Sequence changes in an antibody Fv modelled against thioredoxin

The target was thioredoxin from Bacillaceae: MIEFSTLDEIEQVIHSQPLVLVYISRENCSVCHALLPQVECILEDFKEVTGIFLSADKLPEAASRFEVLTAPAVLLYADGKEKWRGARFIQQMELRHQLTQWTNALK

The starting antibody Fv, numbered sequentially along each chain, was: VH: EVQLQQSGAELVRAGSSVKMSCKASGYTFTLSFINWVKQRPGQGLEWIGYIFTGDGHAKYNEKFKGKTTLTVDKSSSTAYMQLRSLTSEDSAVYFCARWELGDPDSLYFYWGQGTTLTVSS VL: DISMTQGTSSLSARLGDRVTISCRASQDISGLLNWYQQKPDGTVSLLIYYASSLQSGVPSRFSGSGSGTDYSLTISTLEQEDIATYFCQQYFTVPLTFGGGTKLEIK

Computed backbone of the complex, before any changes:
């Protein structure tokens, strides 16, 4: 996953790429650290999806911009619009289901 | 030990404004959501909004836009809520409540003791 | 906005009874639901977060369950100190919304 320095860069990617997954993390978050490698592994099967990593510690305004109330959060954008989000405890099968549906929908 | 200490009860006249405080202690005042909740006598809980201490950005329930202003002073670890153009419908107990963005140990969502506001006509 | 509906506004039970309080969201909230207890003196405290996780210091007689739109709080063996009003609350999206509350009384 790619890490950007500003929200403006992340917004540009969201609006310019057909499918974008945004992973919102924190440093003091054991659930965030446990989920991250699972999401990265899943994204290897969905190469048409652009993955963005961000840390609320480095970019705290992201929590307000994306209305994220707990971490970790995974947001899925299609054509610049949020289509799905998961938060806190995200099942791999649910994430794969969402990625499969949206990659198929854009074909 | 995390505590949210709210300012004391207020008796104010209709048409005036009031500013109440919520002081946090026992932790660093970091990536926290400080929420404000209204409870009228015999009624349920209404979410007014929150202020995120990470960037000072507030989000408001549409019902309370124009009525309320949320602010935070990071140096004193204190959040404030101002209510303007007070009417008798603003008479209520107002709670602040905090949670932190991240790992939800025992400090997930703490409530202050509440501030009673009485608006005289 | 997500409306939260609790099945009853009041409930009477005897000491030692098993008590269940229901909460329904108007849409899927992915388990992002808290349960609060408000004692008669007005004090509010968290009992359950993320639908089923017990807050530290809360007695094990309290439990939460549910997923999607349907959630419940259970007190396995009702005690005198459990006289309170119980609220569910979603934190999936803003505006944050509460159920109307269920006042629990001893018969």
């Amino acid at each position: 996953m790619i890490e950007f320095s500003t929200l403006d860069e992340i917004e540009q990617v969201i609006h310019s790429q057909p499918l974008v997954l945004v992973y919102i993390s924190r440093e003091n978050c054991s659930v965030c650290h446990a989920l991250l490698p699972q999401v990265e592994c899943i994204l290897e099967d969905f190469k048409e999806v652009t993955g963005i990593f961000l840390s609320a510690d480095k970019l705290p305004e992201a929590a307000s911009r994306f209305e994220v109330l707990t971490a970790p959060a995974v947001l899925l954008y299609a054509d610049g619009k949020e289509k799905w989000r998961g938060a806190r405890f995200i099942q791999q099968m649910e994430l794969r289901h969402q990625l499969t549906q949206w990659t198929n929908a854009l074909k | 030990e995390v505590q949210l200490q709210q300012s004391g009860a207020e008796l104010v006249r209709a048409g005036s404004s009031v500013k109440m405080s919520c002081k946090a202690s026992g932790y660093t005042f970091t990536l926290s959501f400080i929420n404000w909740v209204k409870q009228r006598p015999g009624q349920g809980l209404e979410w007014i909004g929150y202020i995120f201490t990470g960037d000072g950005h507030a989000k408001y329930n549409e019902k309370f836009k124009g009525k309320t202003t949320l602010t935070v002073d990071k140096s004193s670890s204190t959040a404030y809520m101002q209510l303007r153009s007070l009417t008798s419908e603003d008479s209520a107990v107002y709670f602040c409540a905090r949670w932190e963005l991240g790992d939800p140990d025992s400090l997930y969502f703490y409530w202050g003791q509440g501030t009673t506001l009485t608006v005289s006509s | 906005d997500i409306s939260m509906t609790q099945g009853t506004s009041s409930l009477s039970a005897r000491l030692g009874d098993r008590v269940t309080i229901s909460c329904r969201a108007s849409q899927d909230i992915s388990g992002l639901l808290n349960w609060y207890q408000q004692k008669p003196d007005g004090t509010v405290s968290l009992l359950i977060y993320y639908a089923s996780s017990l807050q530290s210091g809360v007695p094990s007689r309290f439990s939460g369950s549910g997923s999607g739109t349907d959630y419940s709080l259970t007190i396995s063996t009702l005690e005198q100190e459990d006289i309170a009003t119980y609220f569910c609350q979603q934190y999936f999206t803003v505006p944050l919304t509460f159920g109307g509350g269920t006042k629990l009384e001893i018969k």

All structures and outcomes here were inferred from computational predictions, not measured.

Round 1 tried heavy-chain Y50V + K59R + D103W. Y50 had rested against target L69, K59 had formed a salt bridge with target E67, and D103 had touched target C29 and hydrogen-bonded to S30. The modelled interface deteriorated sharply. The antibody could not be placed reliably, and no single swap could be blamed. The starting design remained the incumbent, the best so far.

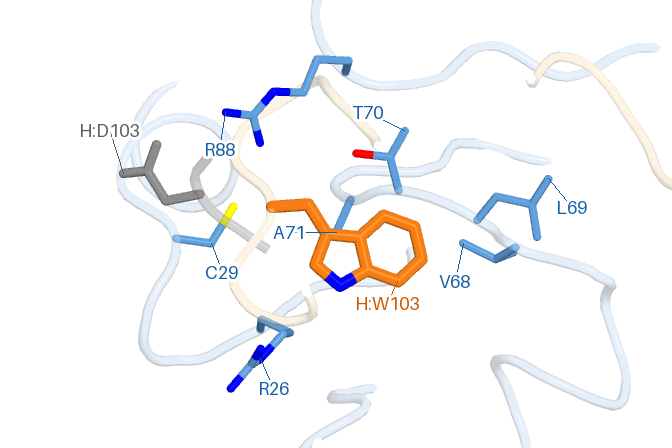
Heavy-chain D103W is overlaid on the earlier pose near target C29, T70 and R88, with the old side chain gray, the new one orange and target residues blue. Throughout, dashed lines are the polar contacts of just the one model drawn; the discussion ignores those that don't recur across predictions.

Round 2 made light-chain V94I in CDR-L3, where valine had touched target E67. The modelled interaction got stronger, and this became the incumbent. Isoleucine itself made no consistent contact, while heavy-chain P104 reached target V31 and heavy-chain H57 eased away from target S64. These shifts did not clearly explain the gain.

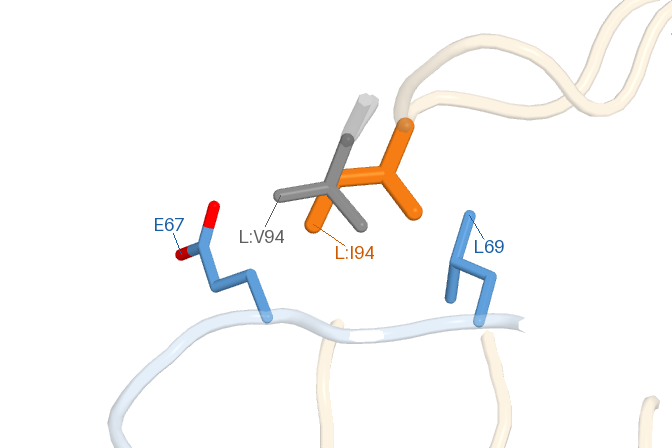
Light-chain V94I is shown with target E67 and L69.

Round 3 tested heavy-chain G102S, at a CDR-H3 glycine that had grazed target R26, C29, T70 and A71. The swap was predicted to be severely damaging and was dropped. No dependable pose emerged, but glycine fits tight spaces and allows unusual backbone angles, and either property may have mattered to this loop.

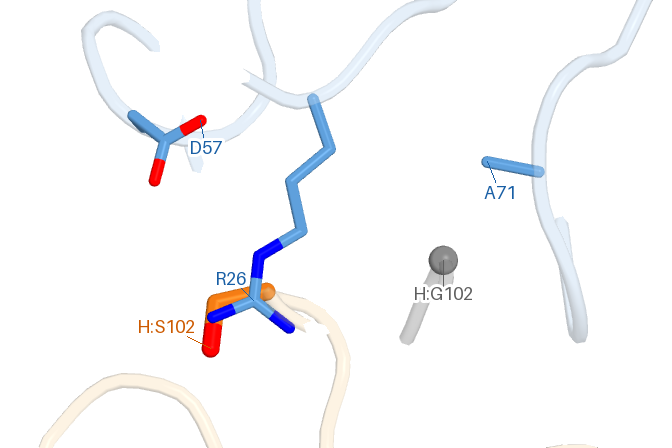
Heavy-chain G102S is overlaid on the earlier pose beside target R26, D57 and A71.

Round 4 made heavy-chain L31K in CDR-H1, where leucine had lain against target R26 and D57. The modelled interaction got much weaker, and the incumbent stayed. The pose was too uncertain to read. Although lysine might have paired with the target aspartate, repulsion from the arginine or loss of leucine's packing may have outweighed that.

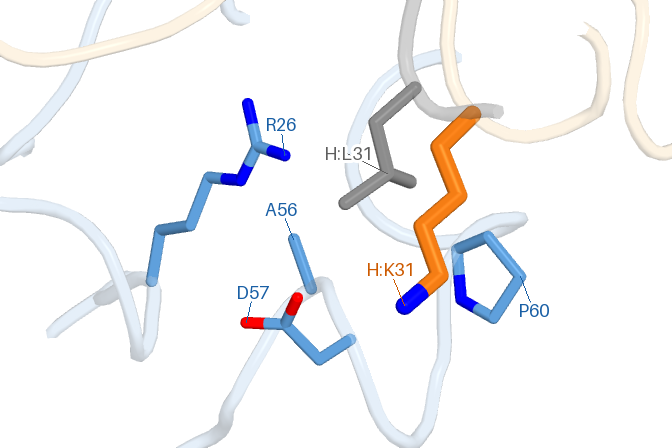
Heavy-chain L31K is overlaid on the earlier pose among target R26, A56, D57 and P60.

Round 5 introduced heavy-chain F52Q, replacing a CDR-H2 ring that had covered target P60 and A63. The modelled interface deteriorated, and the swap was discarded. Glutamine hydrogen-bonded to target S64 and the P60 backbone. Heavy-chain L101 gained contact with target L69, but heavy-chain F33 and Y50 lost it, and heavy-chain L31 left target D57. The new hydrogen bonds apparently could not replace a ring lying on a nonpolar patch of helix.

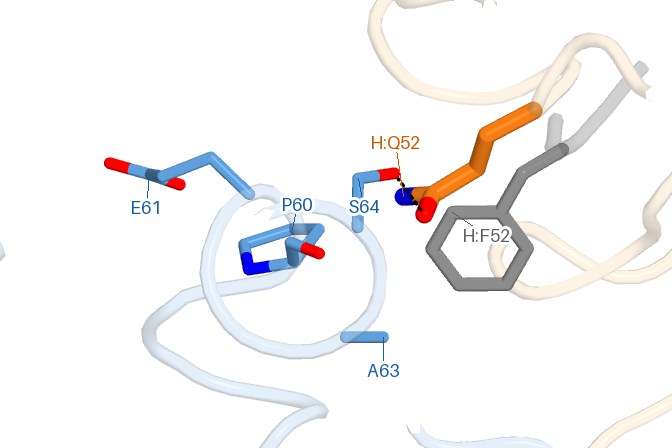
Heavy-chain F52Q is shown with target P60, E61, A63 and S64.

Round 6 combined heavy-chain L31I + F52L + P104L. L31 had touched target R26 and D57, F52 target P60 and A63, and P104 target V31 and R88. The set was predicted to be highly damaging and was not kept. It gave no trustworthy pose. All three positions stayed nonpolar, which suggested that side-chain shape or loop stiffness mattered as well as hydrophobicity.

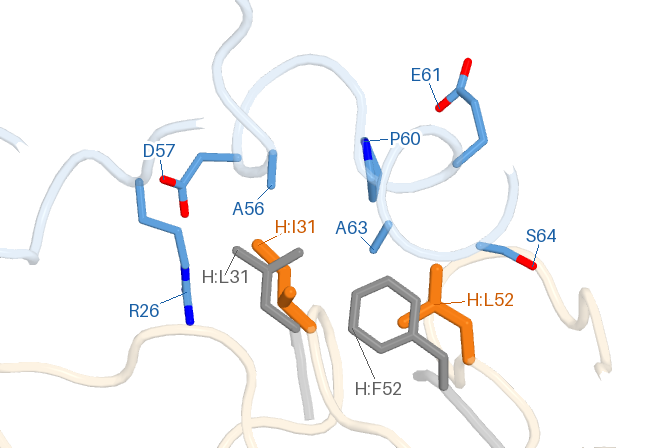
Heavy-chain L31I + F52L is shown with target R26, D57, P60 and A63.

Round 7 joined heavy-chain L31I to light-chain Y50K + F92Y. The leucine had contacted target R26 and D57, the tyrosine had leaned on target F89, and the phenylalanine had brushed target L69. The modelled interaction weakened greatly, leaving the incumbent in place. No reliable contacts could be read. Losing the ring beside target F89 was one possible cause; the isoleucine shared with round 6 was another, though it was never tested alone.

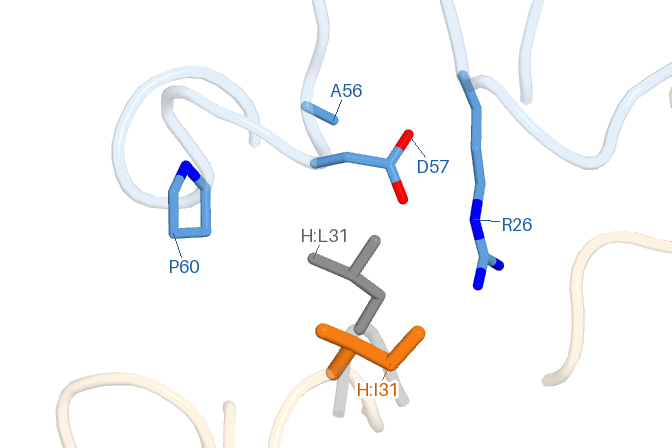
Heavy-chain L31I is overlaid on the earlier pose near target R26, A56, D57 and P60.

Round 8 tried heavy-chain G54R + G102D + P104I. G54 had skimmed target P60, G102 had lightly met target R26, C29, T70 and A71, and P104 had sat against target V31 and R88. The modelled interface deteriorated badly, and the variant was set aside. Its placement was uncertain. Replacing glycines and a proline may have distorted the loops as well as crowding them.

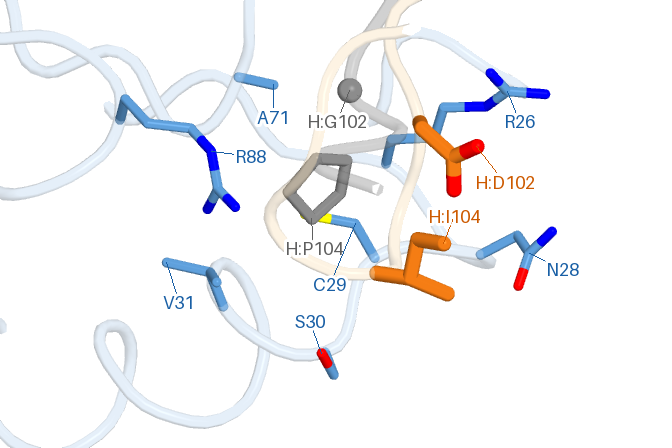
Heavy-chain G102D + P104I is overlaid on the earlier pose near target R26, C29, V31 and R88.

Round 9 tested heavy-chain G54A + E100D + G102R. The glycines had made the same faint contacts, and E100 had formed a salt bridge with target R26. This was predicted to be very damaging, so the incumbent stood. No credible pose resulted. Given round 3, arginine at heavy-chain 102 was the natural suspect, although the swaps were not separated.

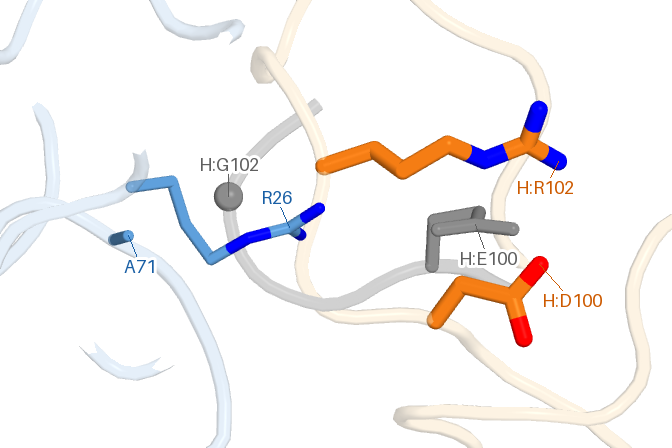
Heavy-chain E100D + G102R is shown with target R26 and A71.

Round 10 made heavy-chain H57K in CDR-H2, where histidine had only just reached target S64. The modelled interface improved, giving a new incumbent. Lysine touched that serine just as lightly, and heavy-chain P104 lost its contact with target V31. The contacts left this gain unexplained.

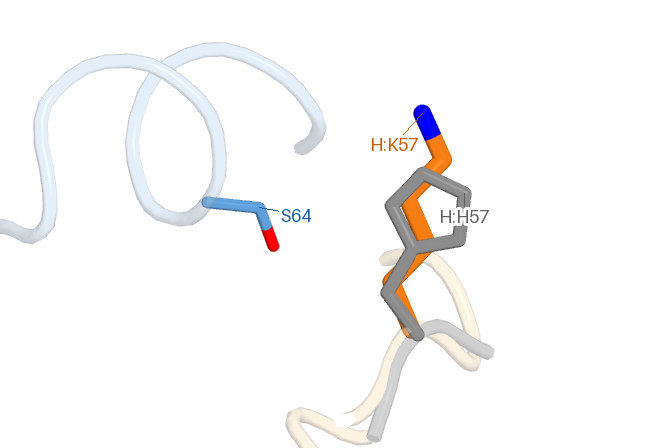
Heavy-chain H57K is shown beside target S64.

Round 11 combined heavy-chain D55F + E100Q + G102L. D55 had touched target E61 and hydrogen-bonded to S64, E100 had paired with target R26, and G102 had grazed target T70, A71 and R88. The modelled interaction became far weaker, and the swaps were dropped. The pose was unresolved, but removing acidic partners and adding bulk at the glycine could each have contributed.

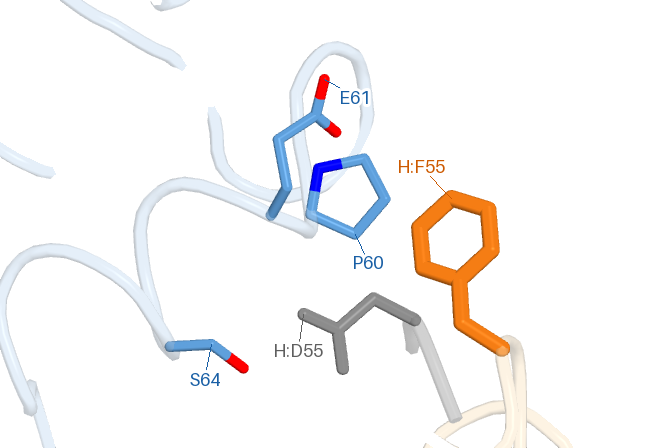
Heavy-chain D55F is overlaid on the earlier pose near target P60, E61 and S64.

Round 12 paired heavy-chain G54L + L107W with light-chain Y91H. The old residues had made only glancing contact with target P60, T70 and L69, respectively. The combination was predicted to be damaging and was not adopted. The new leucine packed against target P60, the tryptophan brushed target L69, and the histidine contacted L69 and hydrogen-bonded to its backbone. Despite further gains nearby, heavy-chain L31 lost target R26, A56 and D57. The added bulk may have lifted CDR-H1 from its patch.

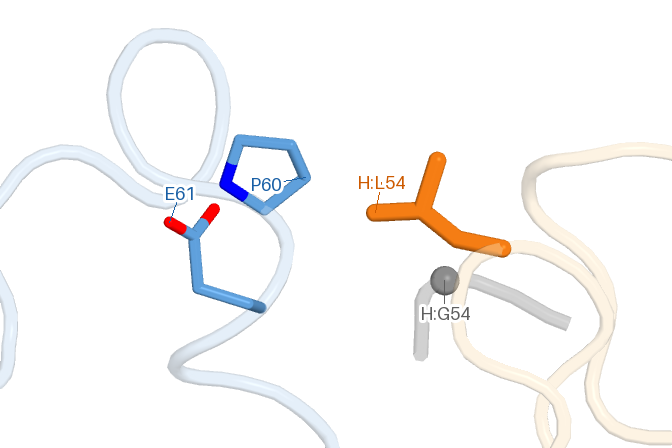
Heavy-chain G54L is shown near target P60 and E61, with the old binder overlaid on the new pose.

Round 13 joined heavy-chain S106D to light-chain S30Q + I94T. Neither serine had held a consistent contact, while the isoleucine, in this incumbent, had touched target E67 and L69. The modelled interaction got stronger, and all three were carried forward. Light-chain Q30 hydrogen-bonded to the target R85 backbone, light-chain T94 stayed against target L69, and heavy-chain L101 gained packing with target R26 and L69. Heavy-chain D106 found no steady partner. Glutamine's longer reach plausibly helped, but its effect was not isolated.

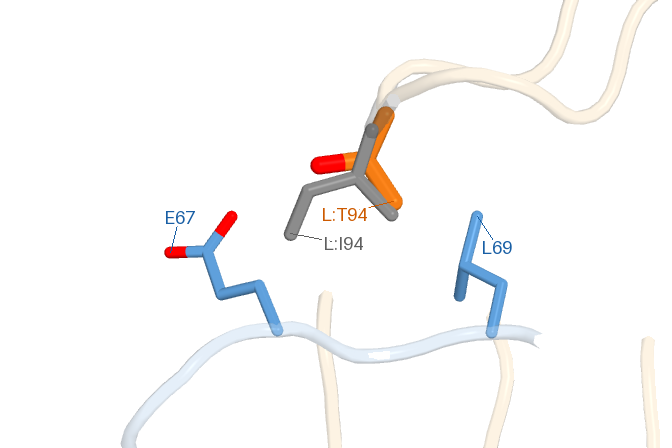
Light-chain I94T is shown with target E67 and L69.

Round 14 tried heavy-chain G54A + W99N + G102S. G54 had skimmed target P60, W99 had hydrogen-bonded to the target L69 backbone, and the G102 backbone had bonded to target R88. The modelled interface deteriorated, and the incumbent was retained. All three new residues made only faint contacts. Heavy-chain F33 and F52 gained packing, but heavy-chain E100 lost its salt bridge to target R26, suggesting a shifted CDR-H3. The setback was milder than with G102S alone in round 3, so that swap's cost probably depended on its surroundings.

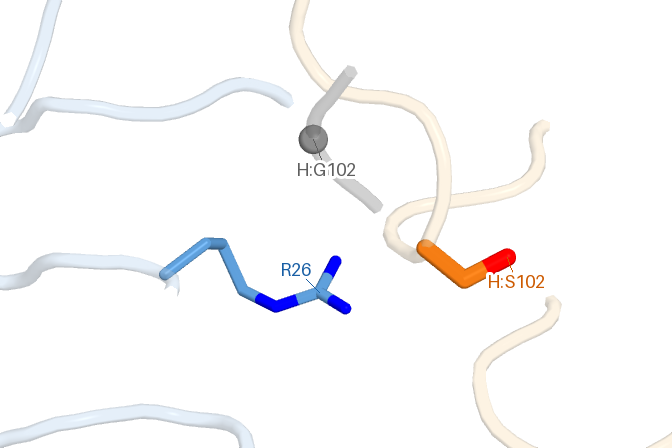
Heavy-chain G102S is shown near target R26, with the old binder overlaid on the new pose.

Round 15 combined heavy-chain W99H + E100D with light-chain Y91F. The tryptophan had hydrogen-bonded to the target L69 backbone, the glutamate had paired with target R26, and the tyrosine had grazed target L69. The set was predicted to be advantageous and became the incumbent. Histidine kept the hydrogen bond, aspartate kept the salt bridge, and phenylalanine settled against target T70. Heavy-chain L101 and D103 gained backbone-to-backbone hydrogen bonds with target A71 and N28, respectively, while L101 lost its bond to target R26 and heavy-chain P104 left target R88. Smaller side chains with the same bonding ability may have let CDR-H3 sit more snugly, though no one swap could be credited.

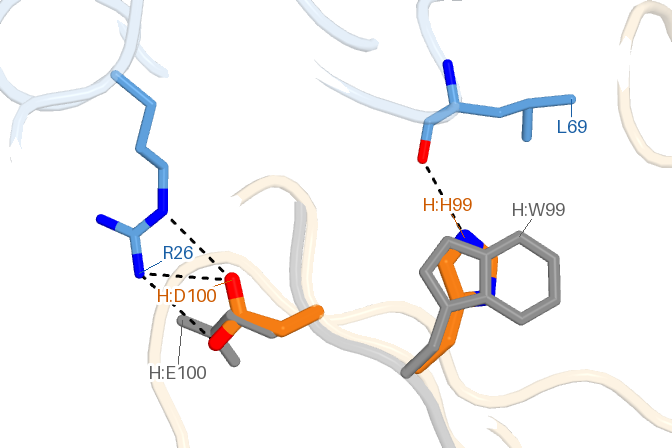
Heavy-chain W99H + E100D is shown with target R26 and L69.

That design was the best overall, with a confidently modelled interface far better than the starting one. It carried heavy-chain H57K + W99H + E100D + S106D and light-chain S30Q + Y91F + V94T.

Its sequence was: VH: EVQLQQSGAELVRAGSSVKMSCKASGYTFTLSFINWVKQRPGQGLEWIGYIFTGDGKAKYNEKFKGKTTLTVDKSSSTAYMQLRSLTSEDSAVYFCARHDLGDPDDLYFYWGQGTTLTVSS VL: DISMTQGTSSLSARLGDRVTISCRASQDIQGLLNWYQQKPDGTVSLLIYYASSLQSGVPSRFSGSGSGTDYSLTISTLEQEDIATYFCQQFFTTPLTFGGGTKLEIK

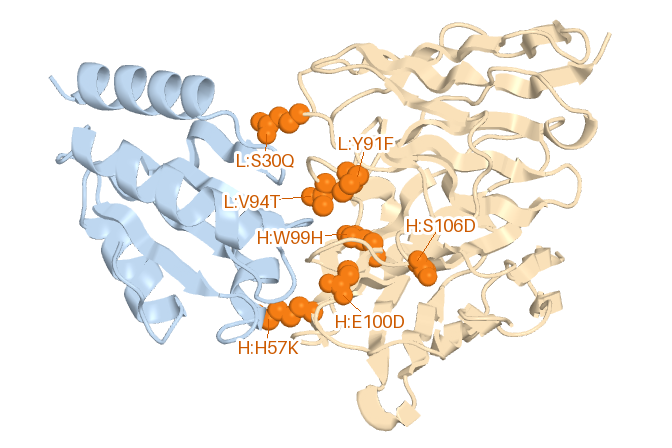
The whole final complex is shown with the target pale blue, the binder pale orange and side chains that differ from the start as orange spheres.

Against this thioredoxin, the predictions favored nonpolar cover for the target loop from V68 to T70, supplied by heavy-chain F33, Y50 and L101 and light-chain L32 and F91. They also favored leucine at heavy-chain 31, beside target R26 and D57, and an aromatic ring at heavy-chain 52, over target P60 and A63. Light-chain Y50 provided another ring against target R88 and F89.

Around this packing, the favored design placed a hydrogen-bond donor at heavy-chain 99 for the target L69 backbone, acids at heavy-chain 55, 100 and 103 for target S64, R26 and R88, respectively, and lysine at heavy-chain 59 for target E67. Polar side chains at light-chain 30 and 94 reached the target R85 backbone and E67. Most of these assignments rested on modelled contacts or grouped swaps, whereas lysine at heavy-chain 57 helped on its own.

The predictions argued against lysine at heavy-chain 31, glutamine at heavy-chain 52 and replacing heavy-chain G102. Every variant that changed heavy-chain G54 or P104 also fared worse, though always alongside other swaps. Above all, new contacts did not guarantee a better modelled interface when established ones were lost.